Client: The target is a transcriptional regulator protein from Alphaproteobacteria: MQDADTARGKQTIAEDVYHRIRGDIISGKLSPGMTLRSDWMREQYSVGISPLREALTRLSSERLIVAESQKGFRVAPIDASEVIDVLETRIMVETKALRRSIELGSVEWEGRILSAYHIMSRNKIPLVGATGTEQWVASHRNFHMVLLSASGSAWLLHLARLLFDQSERYRAVRAARAEGGNLARDIDLEHKRILDATLARDADMACNALIEHYTRTTNAVLKVL

My starting design is a 63-residue minibinder: GISFSFDDDGKTYDVDVDTLLVKNAKDPNLVTAYRIFPIDITDDKGPYKEVIVIPYRFRLDDN

Where do they meet?

Consultant: Binder strands lie across a mostly helical site. The target offers a largely nonpolar surface of V107, G111, L114, S115, H118, I119, L199 and A200, along with charged E110, R122, R201 and D202. All structures here are computer models, and every effect on binding is predicted from them rather than measured.

Client: The first round is V51Y. The binder's V51, on strand 4, rests against the target's S115, H118 and I119, and its backbone hydrogen-bonds to S115. Does the mutation help or hurt?

Consultant: It hurts badly, by prediction. The variant has no reliable docked position. Tyrosine is probably too large for a spot so close to the helix.

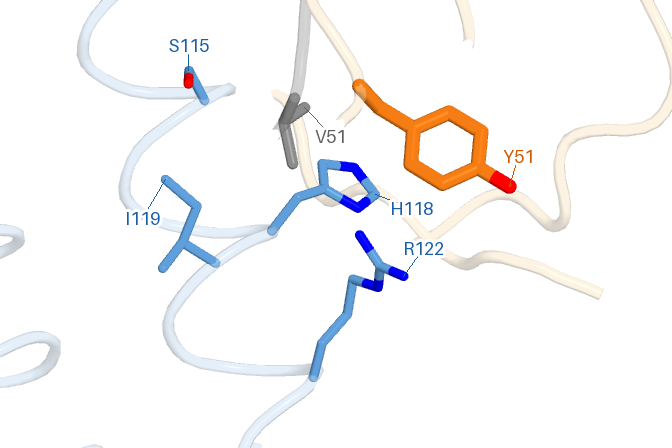
V51Y overlaid on the starting pose near S115, H118, I119 and R122, with the old side chain gray, the new one orange and target residues blue. Dashes in these pictures mark polar contacts in a single prediction; the text follows the consensus of the predictions, so the two can differ.

Client: K49, on the same strand, leans on the target's R122. Rate K49L: helps, hurts, or neutral?

Consultant: Helps, in the model, so it enters the working design. Leucine keeps the R122 contact and adds I119. It likely gains by covering nonpolar surface and removing a positive charge beside arginine.

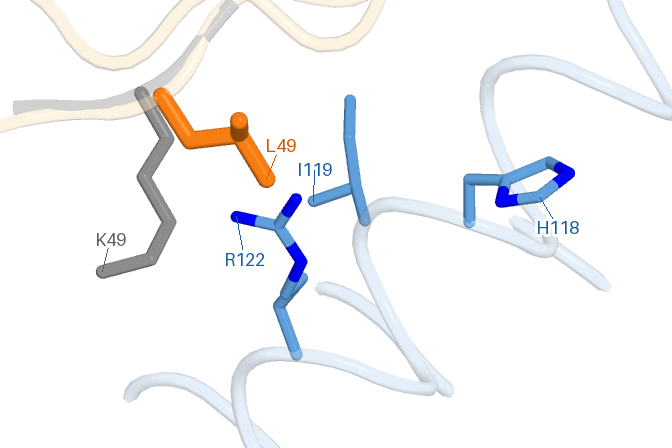
K49L with the target's H118, I119 and R122.

Client: V22, on strand 2, sits against the target's L199 and A200. True or false: V22W would boost affinity.

Consultant: False; predicted affinity drops sharply. No convincing complex emerges, which suggests that tryptophan's double ring cannot fit where valine does.

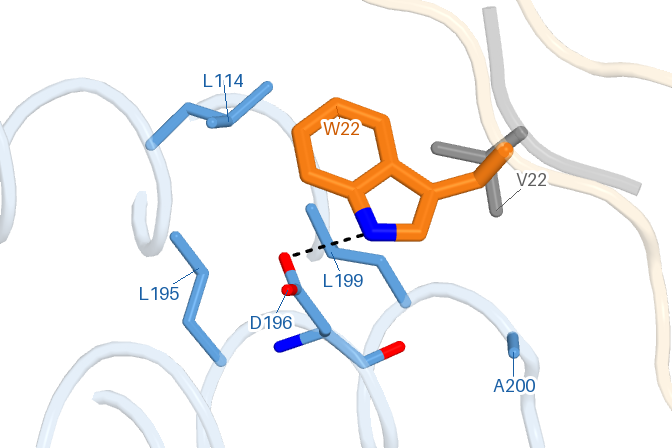
V22W with the target's L114, L195, D196, L199 and A200.

Client: Is V22N, at that same contact with L199 and A200, harmful or helpful?

Consultant: Very harmful, the prediction says, and the binding arrangement is again uncertain. Asparagine is near valine's size, but its polar amide is presumably a poor match for these hydrocarbon side chains.

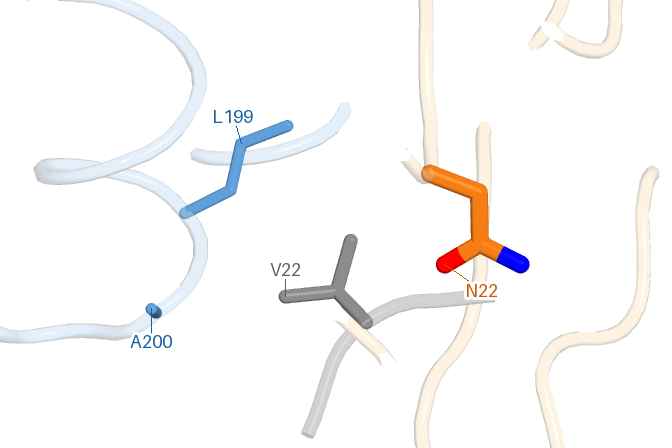
V22N overlaid on the working design's pose beside the target's L199 and A200.

Client: Quick question: L49 touches the target's I119 and R122, so does L49A make the binder bind better?

Consultant: No, it is expected to bind worse. Alanine makes no lasting target contact, though the binder's P38 now settles against R122. Leucine's reach seems to matter, beyond its lack of charge.

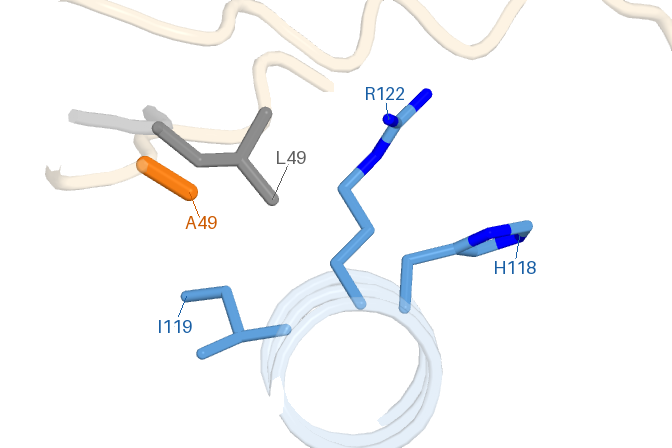
L49A with the target's H118, I119 and R122.

Client: What happens to affinity when V22P replaces the valine facing L199 and A200?

Consultant: Computed affinity falls steeply, with no dependable pose. Proline lacks a backbone NH and may disrupt the strand. Valine appears to suit this position in size, greasiness and backbone preference together.

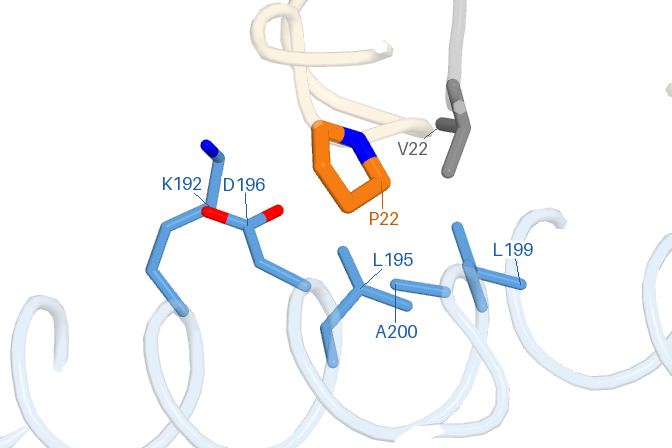
V22P overlaid on the working design's pose near the target's K192, L195, D196, L199 and A200.

Client: I36, on strand 3, lies against the target's L114 and H118. Does I36S help or hurt?

Consultant: It hurts greatly in the prediction, and the binder cannot be placed with confidence. Small, polar serine probably leaves a gap over L114, in the middle of the nonpolar patch.

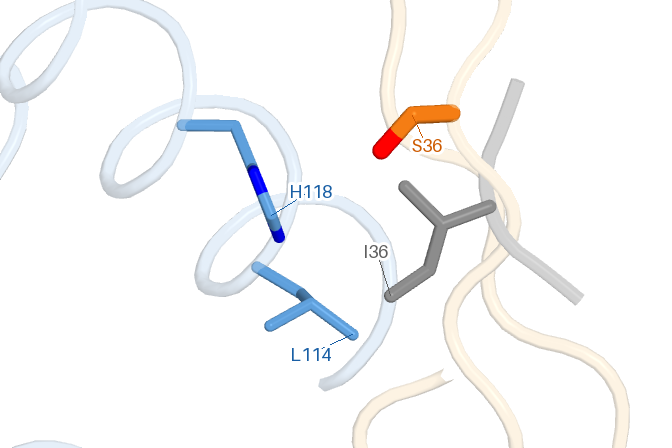
I36S overlaid on the working design's pose beside the target's L114 and H118.

Client: Its neighbor R35 has no consistent contact with the target. How would you rate R35I?

Consultant: It is predicted to help, and joins the working design. Isoleucine makes no consistent contact either, so the interface doesn't explain the gain. Its branched side chain favors strands and might steady the binder's sheet.

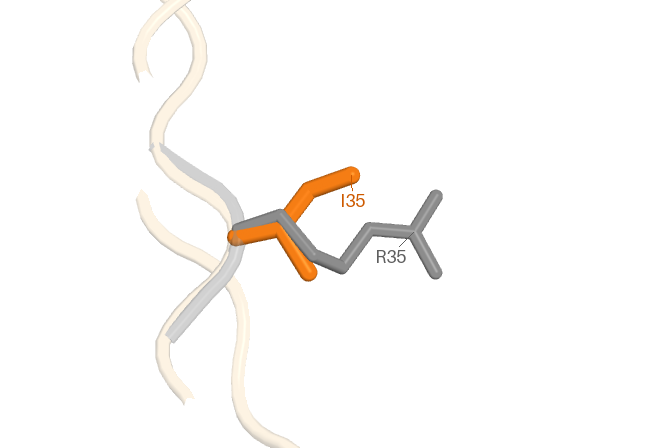
R35I, with no target residue near enough to show.

Client: R57, on strand 4, forms a salt bridge with the target's E110 but also lies near positive R201. True or false: R57W would raise affinity.

Consultant: False; modelled affinity goes down. Tryptophan finds no stable contact. The binder also loses A25's packing on A200 and V51's hydrogen bond to S115. The salt bridge seems worth more than relief from the nearby like charge.

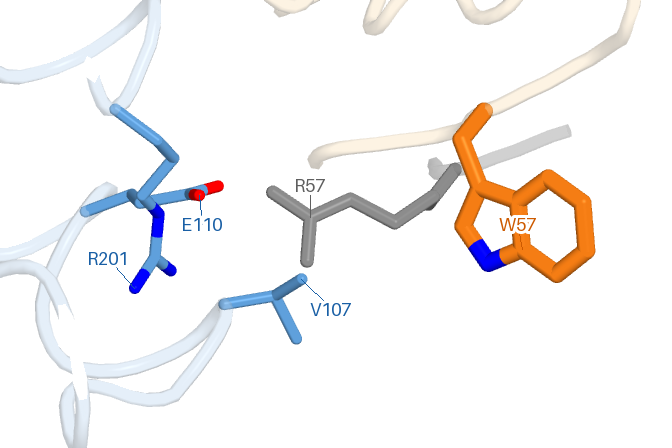
R57W with the target's V107, E110 and R201.

Client: K23, on strand 2, only grazes the target's A200. Is K23M harmful or helpful?

Consultant: Neither, going by the prediction, so lysine stays. Methionine just brushes A200 too, and the position is probably too peripheral for the swap to matter.

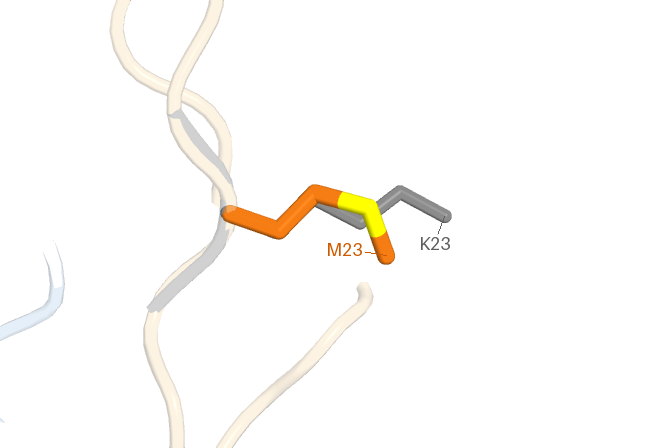
K23M, with no target residue close enough to draw.

Client: In the working design, P38 on strand 3 hardly reaches the target's R122. Does P38A improve binding?

Consultant: No, predicted binding stays about the same, and proline is kept. Alanine's contact is equally faint. A salt bridge appears between the binder's D16 and R122, without an overall gain.

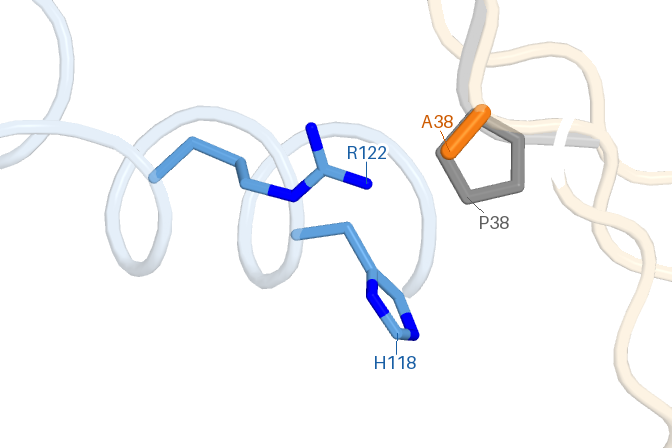
P38A with the target's H118 and R122.

Client: P55, on strand 4, rests on the target's V107. What happens to affinity with P55A?

Consultant: It holds roughly steady in the model, so the working design is unchanged. Alanine only skims V107, and V51's hydrogen bond to S115 disappears. Neither that bond nor close packing at this position looks essential.

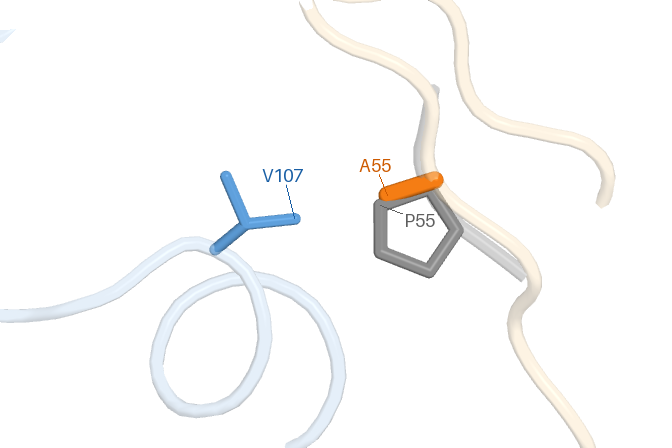
P55A with the target's V107.

Client: L49 still touches the target's I119 and R122. With R35I now in place, does the reversal L49K help or hurt?

Consultant: It hurts predicted binding, so leucine remains. Lysine keeps R122 but loses I119, while the binder's P38 picks up packing on R122. Both lysine and alanine miss I119, which supports that contact as leucine's advantage.

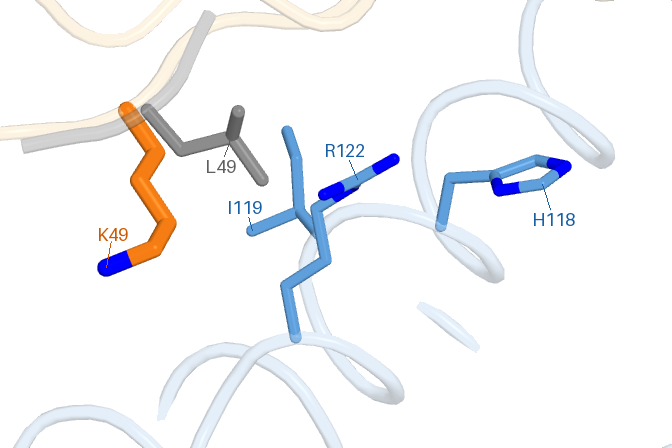
L49K with the target's H118, I119 and R122.

Client: D16, on strand 2, has no regular target contact, and P38 only brushes the target's R122. Rate D16K and P38L together.

Consultant: The pair helps, as computed, and both enter the working design. L38 lies against H118, K16 makes no regular contact, and V51's hydrogen bond to S115 is lost. Leucine may cover surface that proline and alanine cannot reach, but neither mutation is tested alone, so the credit can't be assigned.

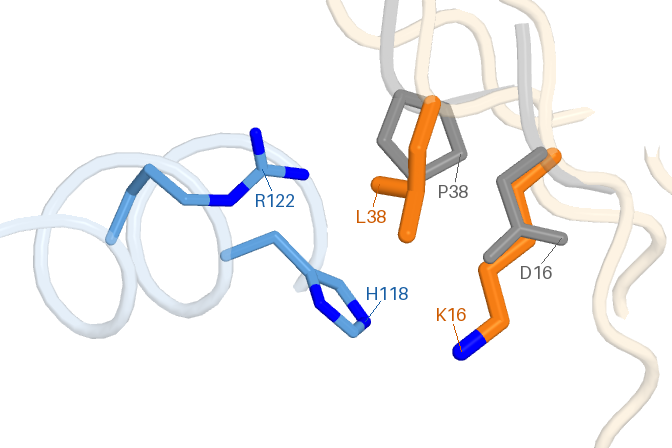
D16K and P38L with the target's H118 and R122.

Client: A25, in a loop, touches the target's A200 and D202 and makes a backbone-to-backbone hydrogen bond with A200. True or false: A25L would boost affinity.

Consultant: False; expected affinity goes far down. The hydrogen bond and D202 contact survive, but packing on A200 is gone. The loop likely needs a small side chain to nestle against the helix end.

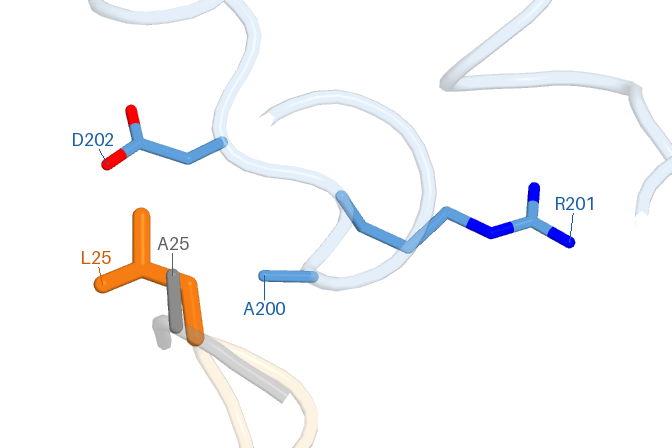
A25L with the target's A200, R201 and D202.

Client: Which design comes out best overall?

Consultant: The one carrying K49L, R35I, D16K and P38L, which has a confidently modelled interface and is predicted to bind far better than the start: GISFSFDDDGKTYDVKVDTLLVKNAKDPNLVTAYIIFLIDITDDKGPYLEVIVIPYRFRLDDN

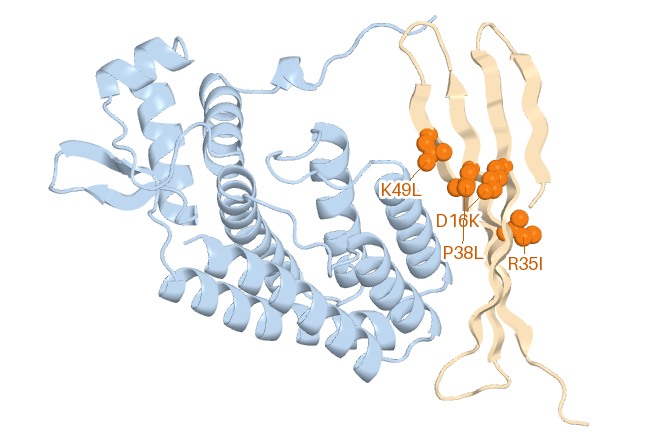
The final complex, with the target pale blue, the binder pale orange and side chains that differ from the start as orange spheres.

Client: So what does this target want from a binder?

Consultant: The predictions favor modest-sized nonpolar side chains laid across its helices: binder V22 on target L199 and A200, I36 on L114, V51 on S115, and L49 reaching I119 and R122. Binder L20, Y34 and V53 also cover L114, though no round tests them.

At the edges, they favor a small A25 against A200 and a positive R57 paired with E110. The model also keeps Y34's hydrogen bond to E110 and D40's salt bridge to R122, both untested. Isoleucine is preferred to arginine at 35, and L38 on H118 is supported only together with K16. Positions 23 and 55 tolerate the swaps tried.

The predictions argue against extra bulk at 22, 25 and 51, polar replacements at 22 and 36, proline at 22, lysine or alanine at 49, and trading the salt bridge at 57 for an aromatic ring.